Substitutions in a nanobody against ribosomal protein bL25

The target was the bacterial large ribosomal subunit protein bL25.

Target sequence: MSNFSLPAETRAKTGKGASRALRREGRVPVVVYGGNAEPVAAHVEEKELVRLLNTGNFFDGEVEIVVDGAAVKTVAKDVAVHPVTDRPEHVDFLRV

Starting nanobody, numbered sequentially along the chain: QVQLVESGGGLVQAGGSLRLSCAASGSSGRVLWEGWYRQAPGKQREVVATSVFKDDTDYADSVKGRFTISRDNDKNTVDLQMNNLKPEDTADYYCRAIIKMAPGKFESYWGQGTQVTVSS

This is the structural model for those sequences.
């Protein structure tokens, strides 16, 4: 059962430079993987991601990732956090 | 093994203030999310205040403007400053934390609680 819906946009470029550029624009890189499908590299709005995470239930519930209008049911498997700024850097979502 | 220990509870007159603190011992992980809950006699435990990534906070409507969650970096605690206390704030207060122990490894812990009594 989905607790949240989180809009995402696919990304064409990956890597450290592209990821830093996204974060400067208030977007957080994510990956959606598993479920016998190719991994999808995307990005989400940091403000919406933080709202989800601040529920305290983000690892217990389902997150619906909406990539270009197509909804995918997932669970959050990892959140990478910057060691100095304490901001989210990357999130891994596993298809369910 | 990680233990969360609350302190700062006690008896206070209505209109008064208390500061609760929550310290983690035995932790080598990074606190991702922290929250304060309360449970009044005969009631369900309810969330009071939460914080993620240090500065992103949220509050129950009943405590907005009166309670503040914050992190004390010198003491390495998460605190709940409670101002303008009311008799209905009387409860056992519990801290909870979600700690990232390793990549992909998150664990949730509860404290044992501290009693707050607000006399009229």
């Amino acid at each position: 059962m989905s607790n949240f819906s989180l809009p995402a946009e696919t990304r064409a470029k990956t890597g450290k430079g592209a990821s830093r550029a996204l974060r400067r624009e208030g977007r957080v890189p994510v990956v959606v993987y598993g479920g016998n499908a190719e991994p999808v590299a995307a990005h989400v709005e940091e403000k919406e991601l933080v709202r989800l995470l601040n529920t305290g239930n983000f690892f217990d519930g389902e997150v619906e990732i909406v990539v270009d209008g197509a909804a995918v049911k997932t669970v959050a498997k990892d959140v990478a956090v910057h060691p100095v700024t304490d901001r989210p850097e990357h999130v891994d979502f596993l298809r369910v | 093994q990680v233990q969360l220990v609350e302190s700062g509870g006690g008896l206070v007159q209505a209109g008064g203030s208390l500061r609760l603190s929550c310290a983690a011992s035995g932790s080598s992980g990074r606190v991702l999310w922290e929250g304060w809950y309360r449970q009044a006699p005969g009631k369900q435990r309810e969330v009071v205040a939460t914080s993620v990534f240090k500065d992103d906070t949220d509050y129950a409507d009943s405590v907005k403007g009166r309670f503040t969650i914050s992190r004390d970096n010198d003491k390495n605690t998460v605190d709940l400053q409670m101002n303008n206390l009311k008799p209905e704030d009387t409860a056992d207060y519990y801290c909870r934390a979600i700690i990232k122990m390793a990549p992909g490894k998150f664990e949730s812990y509860w404290g044992q609680g501290t009693q707050v009594t607000v006399s009229s």

All structures and binding changes came from computer predictions for each variant, not from measurements.

Round 1 changed the binder's tryptophan 33 to phenylalanine and glycine 104 to tyrosine, giving a better predicted binder. In CDR1, Phe33 still lay against the target's Asn54 and Gly56 but gave up Thr55 and hydrogen bonding to Asn54, while nearby Arg30 lost the target's His82 and Pro83. In CDR3, Tyr104 added packing against the target's Lys77, Asp78 and Asp92 and a hydrogen bond to Asp92, which may have outweighed those losses. Both substitutions were carried forward.

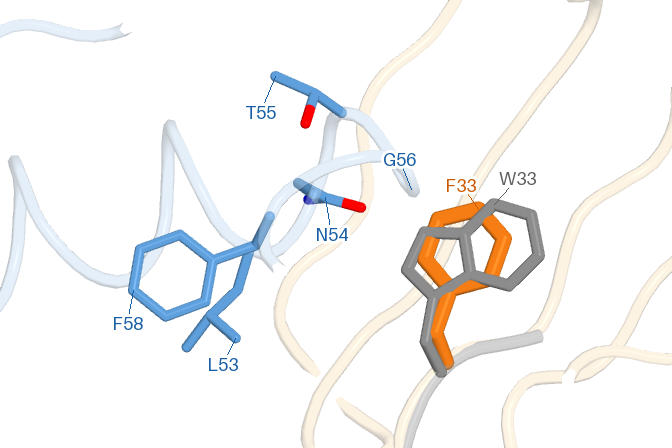
Tryptophan 33 to phenylalanine, with the old side chain gray, the new one orange and target residues, including Asn54 and Gly56, blue. Throughout, dashed lines are the polar contacts of just the one model drawn; the text follows the consensus of the predictions, so the two can differ.

Round 2 returned tyrosine 104 to glycine and changed phenylalanine 106 to tryptophan. This was a poorer predicted binder than the best design so far. Gly104 hardly reached the target's Lys77 and Asp78, while Trp106 stayed against the target's Phe59 and hydrogen-bonded to Asp78. Losing the tyrosine's contacts was a plausible cause.

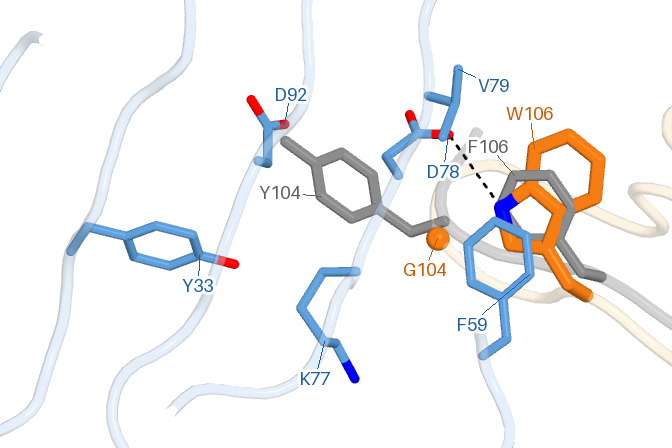
Tyrosine 104 to glycine and phenylalanine 106 to tryptophan, near target Phe59, Lys77 and Asp78.

In round 3, phenylalanine 53 to serine and lysine 100 to glutamate made a far poorer predicted binder, with no reliable placement on the target. Phe53 in CDR2 had nestled among the target's Val50, Leu53, Val81, Asp86 and Pro88, and Lys100 in CDR3 had formed a salt bridge with its Asp78. Serine probably left that largely hydrophobic patch uncovered, and glutamate would be expected to repel Asp78.

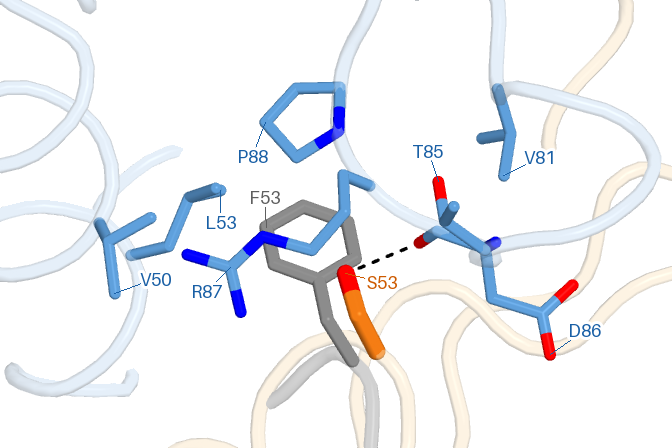
Phenylalanine 53 to serine, among target Val50, Leu53, Val81 and Pro88.

Round 4 tried serine 51 to alanine and aspartate 56 to glutamine, both in CDR2, and gave a comparable predicted binder. Position 51 remained peripheral. Gln56 kept contact with the target's Val50 and Asn54 but lacked the salt bridge to Arg87, suggesting that this bridge was dispensable. Neither substitution was kept.

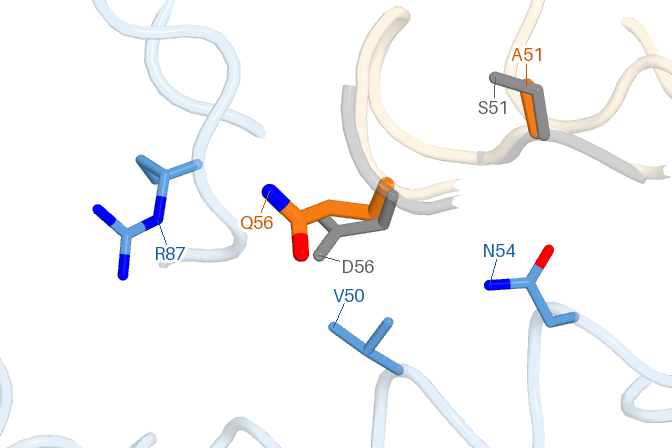
Serine 51 to alanine and aspartate 56 to glutamine, near target Val50, Asn54 and Arg87.

With phenylalanine 33 to methionine and tyrosine 104 to isoleucine, round 5 produced a much poorer predicted binder. Met33 only grazed the target's Leu53 and Gly56, as Ile104 did Lys77 and Asp78. The binder's Tyr37 gained contact with Gly56 while its Ile98 lost it. Hydrophobic character alone apparently could not replace the fit of the rings.

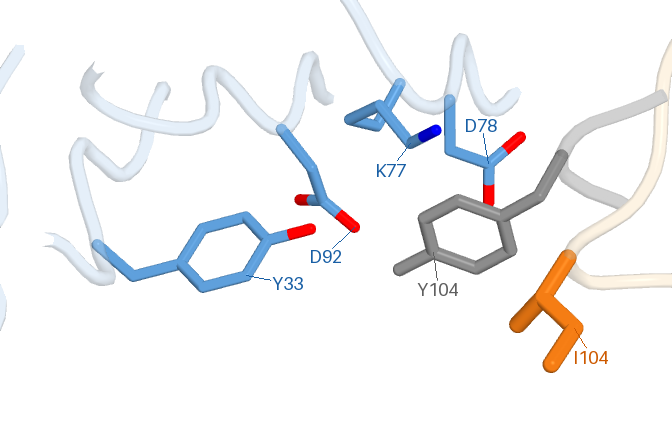
Tyrosine 104 to isoleucine, beside target Lys77, Asp78 and Asp92.

Round 6 combined valine 52 to tyrosine with aspartate 58 to alanine. The result was a far poorer predicted binder whose position was uncertain. In CDR2, Val52 had rested on the target's Leu53 and Asn54, whereas Asp58 had scarcely met Asn54. Tyrosine may have been too bulky for the valine's place.

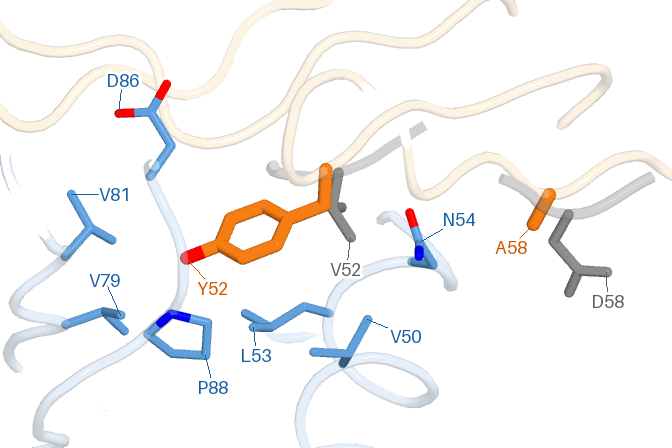
Valine 52 to tyrosine and aspartate 58 to alanine, near target Leu53 and Asn54.

Arginine 30 to histidine and tyrosine 104 to glutamate, in round 7, yielded neither a better nor a poorer predicted binder. His30 replaced the salt bridge to the target's Asp86 with a hydrogen bond. Glu104 still lay along the target's Lys77 and Asp78, despite the like charge of Asp92 nearby, so this packing may have mattered more than the ring itself. The round 1 design remained the best so far.

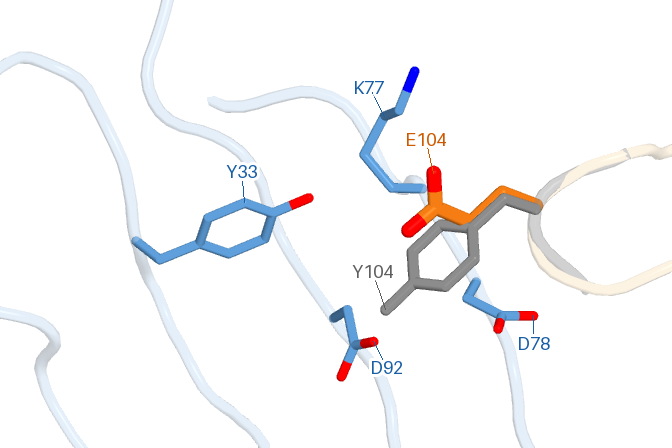
Tyrosine 104 to glutamate, beside target Lys77, Asp78 and Asp92.

Round 8 changed aspartate 56 to glutamate and tyrosine 104 to aspartate, and the variant was a poorer predicted binder. Glu56 preserved the salt bridge to the target's Arg87, but Asp104 made little contact with the target's Lys77 and Asp78. One carbon shorter than glutamate, aspartate seemed to lack the reach needed at position 104.

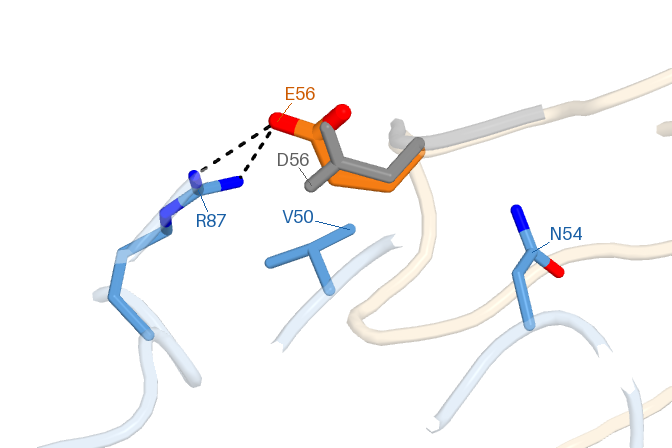
Aspartate 56 to glutamate, beside target Val50, Asn54 and Arg87.

Round 9 paired arginine 30 to isoleucine with phenylalanine 53 to tyrosine. It gave a far poorer predicted binder and no dependable model of the complex. Isoleucine could not supply Arg30's salt bridge to the target's Asp86, and tyrosine may have pushed a polar hydroxyl into the mostly nonpolar surroundings of the binder's Phe53.

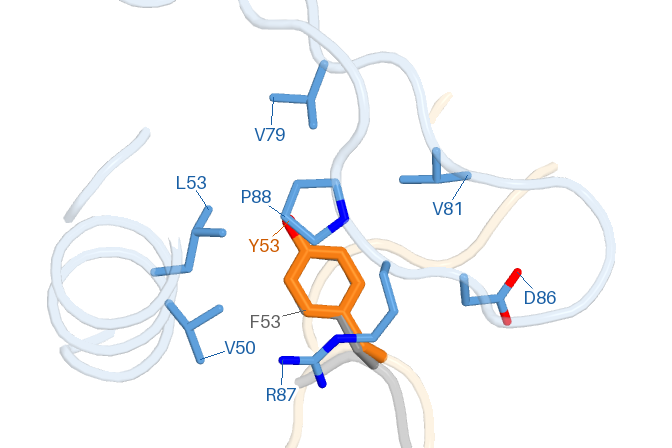
Phenylalanine 53 to tyrosine, among target Val50, Leu53, Val81 and Pro88.

In round 10, phenylalanine 33 to arginine and serine 51 to alanine led to a much poorer predicted binder that could not be placed with confidence. Ala51 had been tolerated in round 4, so suspicion fell on Arg33, a flexible, charged replacement for the ring that had covered the target's Asn54 and Gly56.

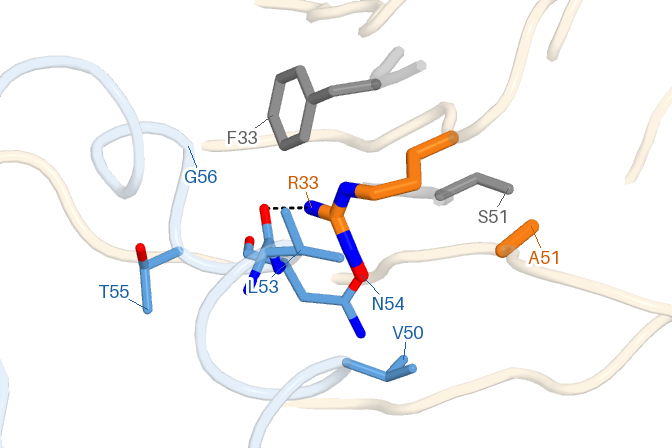
Phenylalanine 33 to arginine and serine 51 to alanine, near target Asn54, Thr55 and Gly56.

Round 11 introduced aspartate 58 to threonine and lysine 100 to tryptophan. This variant was a far poorer predicted binder, with an unsettled orientation. The binder's Asp58 had been marginal, but Lys100 had paired with the target's Asp78 and hydrogen-bonded to the Val79 backbone. A bulky, neutral ring probably could not do that job.

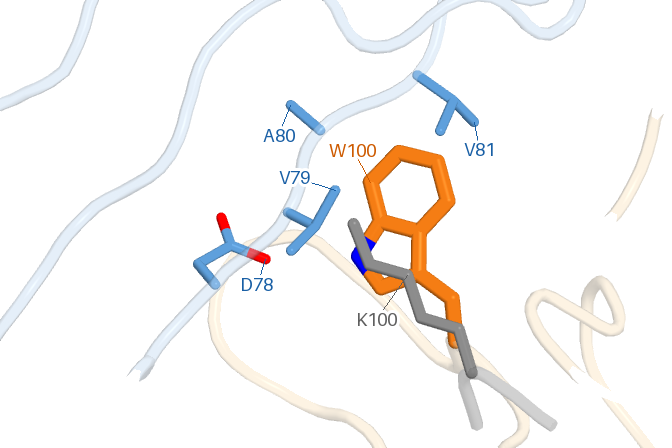
Lysine 100 to tryptophan, beside target Asp78 and Val79.

Isoleucine 98 to leucine and phenylalanine 106 to serine made the round 12 variant a much poorer predicted binder, without a trustworthy structure. In CDR3, Ile98 had touched the target's Gly56, and Phe106 its Phe59 and Asp78. Removing the ring was the larger chemical change, although leucine's different branching could also have mattered.

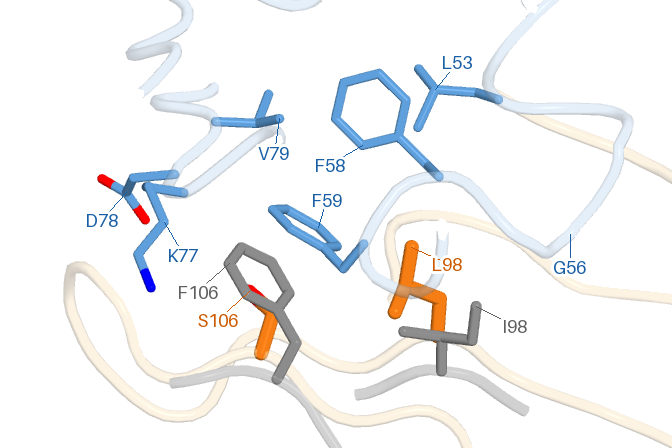
Isoleucine 98 to leucine and phenylalanine 106 to serine, near target Gly56, Phe59 and Asp78.

Round 13 changed leucine 32 to phenylalanine and aspartate 58 to glutamate, and gave a better predicted binder. Leu32 in CDR1 had packed only against the target's Phe59, whereas Phe32 also reached Leu53, Val79 and Val81. The longer Glu58 settled against the target's Asn54. Fuller coverage of the hydrophobic surface was a likely reason, though neither substitution was tested alone. This became the best design so far.

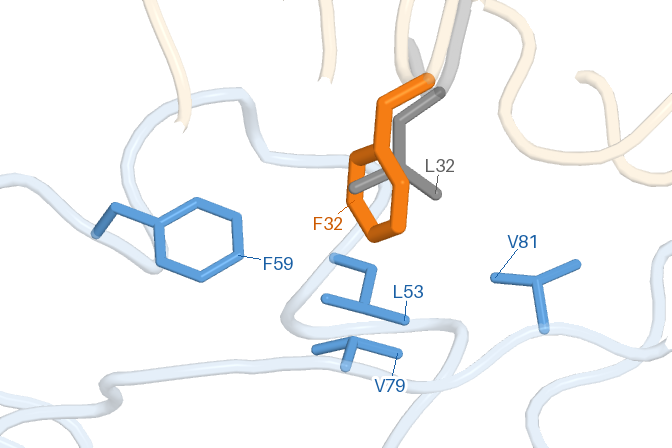
Leucine 32 to phenylalanine, among target Leu53, Phe59, Val79 and Val81.

From that design, round 14 took phenylalanine 32 to serine and serine 51 to lysine. A far poorer predicted binder resulted, with no clear docking position. Serine was presumably too small and polar to cover the hydrophobic surface under Phe32, and Lys51 added bulk and charge where the binder had only brushed the target's Asn54.

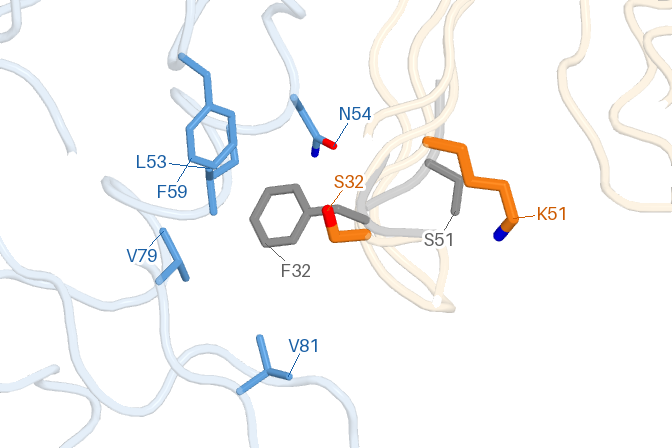
Phenylalanine 32 to serine and serine 51 to lysine, near target Leu53, Asn54 and Phe59.

In round 15, phenylalanine 33 to glycine and threonine 50 to alanine gave a much poorer predicted binder of uncertain placement. Phe33 had spanned the target's Asn54, Thr55 and Gly56, and Thr50 in CDR2 had hydrogen-bonded to the backbone and side chain of Asn54. Removing both ring and hydroxyl likely loosened the hold on this helix end.

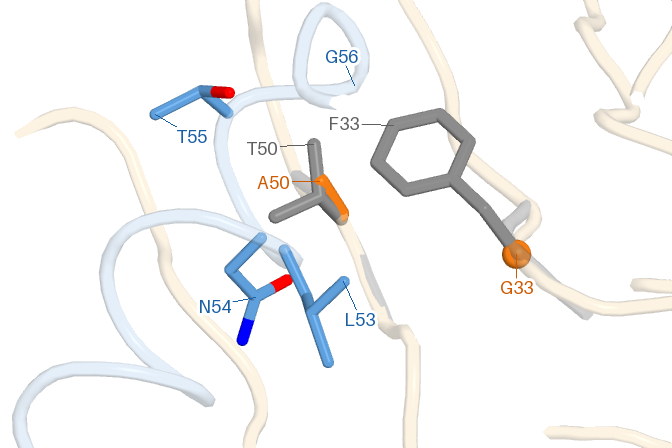
Phenylalanine 33 to glycine and threonine 50 to alanine, overlaid on the earlier design's pose near target Asn54 and Gly56.

Round 16 tested isoleucine 98 to glutamine with phenylalanine 106 to tryptophan. The pair made a far poorer predicted binder, and its contacts could not be read reliably. Glutamine may have been too polar to replace Ile98 against the target's Gly56, or tryptophan too large to replace Phe106 against its Phe59.

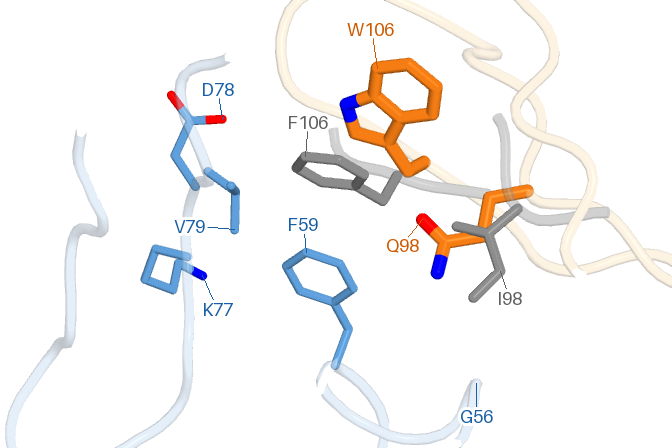
Isoleucine 98 to glutamine and phenylalanine 106 to tryptophan, overlaid on the earlier design's pose near target Gly56 and Phe59.

Aspartate 56 to isoleucine and arginine 96 to glutamine, in round 17, produced a poorer predicted binder. Backbone hydrogen bonding survived, but Ile56 lost the salt bridge to the target's Arg87, and Gln96 in CDR3 lost the one to its Asp60, along with packing on Gly56. The binder's Glu58 also slipped off the target's Asn54. Given round 4, the change at position 96 seemed the costlier.

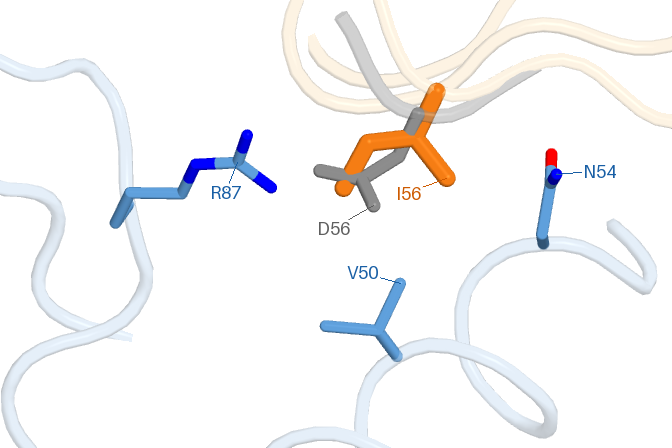
Aspartate 56 to isoleucine, beside target Val50, Asn54 and Arg87.

Round 18 changed valine 52 to tyrosine and arginine 96 to lysine, yielding a much poorer predicted binder. Lys96 kept the bridge to the target's Asp60 but no longer packed against Gly56. Tyr52 still met the target's Leu53 and Asn54, yet the binder's Phe32 lost target Val81, and its Phe53 lost target Leu53 and Val81. The larger residue may have pried these rings away, consistent with round 6.

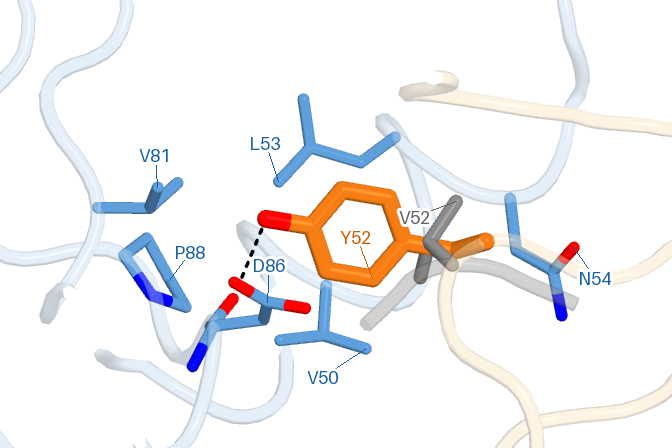
Valine 52 to tyrosine, near target Leu53, Asn54 and Val81.

In round 19, arginine 30 to threonine and isoleucine 98 to arginine gave a far poorer predicted binder with no well-defined position. Threonine could not keep Arg30's salt bridge to the target's Asp86. Since histidine had been tolerated there, putting a long, charged chain where Ile98 had met the target's Gly56 was perhaps the greater problem.

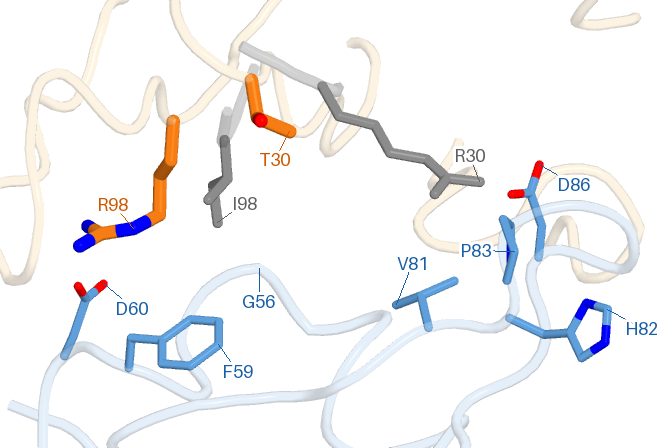
Arginine 30 to threonine and isoleucine 98 to arginine, overlaid on the earlier design's pose near target Gly56 and Asp86.

The best design overall came from round 13 and was a far better predicted binder than the start, with a confidently modelled interface. It carried leucine 32 to phenylalanine, tryptophan 33 to phenylalanine, aspartate 58 to glutamate and glycine 104 to tyrosine.

Final sequence: QVQLVESGGGLVQAGGSLRLSCAASGSSGRVFFEGWYRQAPGKQREVVATSVFKDDTEYADSVKGRFTISRDNDKNTVDLQMNNLKPEDTADYYCRAIIKMAPYKFESYWGQGTQVTVSS

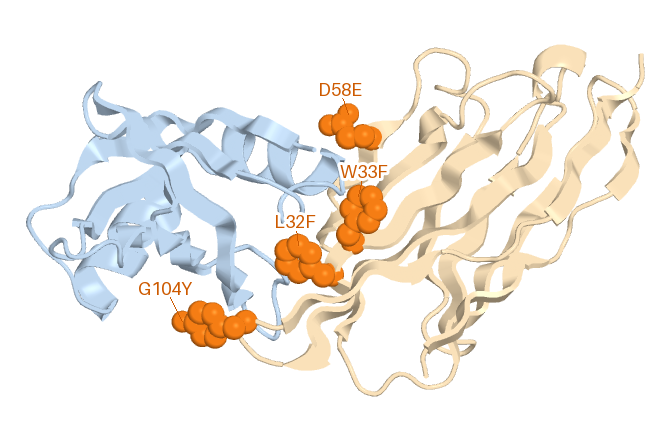
The final complex, with the target pale blue, the binder pale orange and side chains that differ from the start as orange spheres.

Because substitutions came in pairs, the preferences of single positions remained inferences. The predictions favored phenylalanines at binder positions 32 and 53 over the target's hydrophobic surface around Leu53 and Val81, with a compact valine at 52. They also favored binder Phe33, Thr50, Glu58 and Ile98 around the target's Asn54 to Gly56, and binder Phe106 against its Phe59. Positive side chains, Arg96 and Lys100, suited the target's Asp60 and Asp78, and position 104 did best with a residue able to lie along the target's Lys77 and Asp78, as tyrosine and glutamate did. Binder positions 30 and 56 tolerated some polar replacements. The predictions argued against shrinking the phenylalanines or making them polar, adding bulk at 52 or 106, placing polar residues at 98, and removing the positive charge at 96 or 100.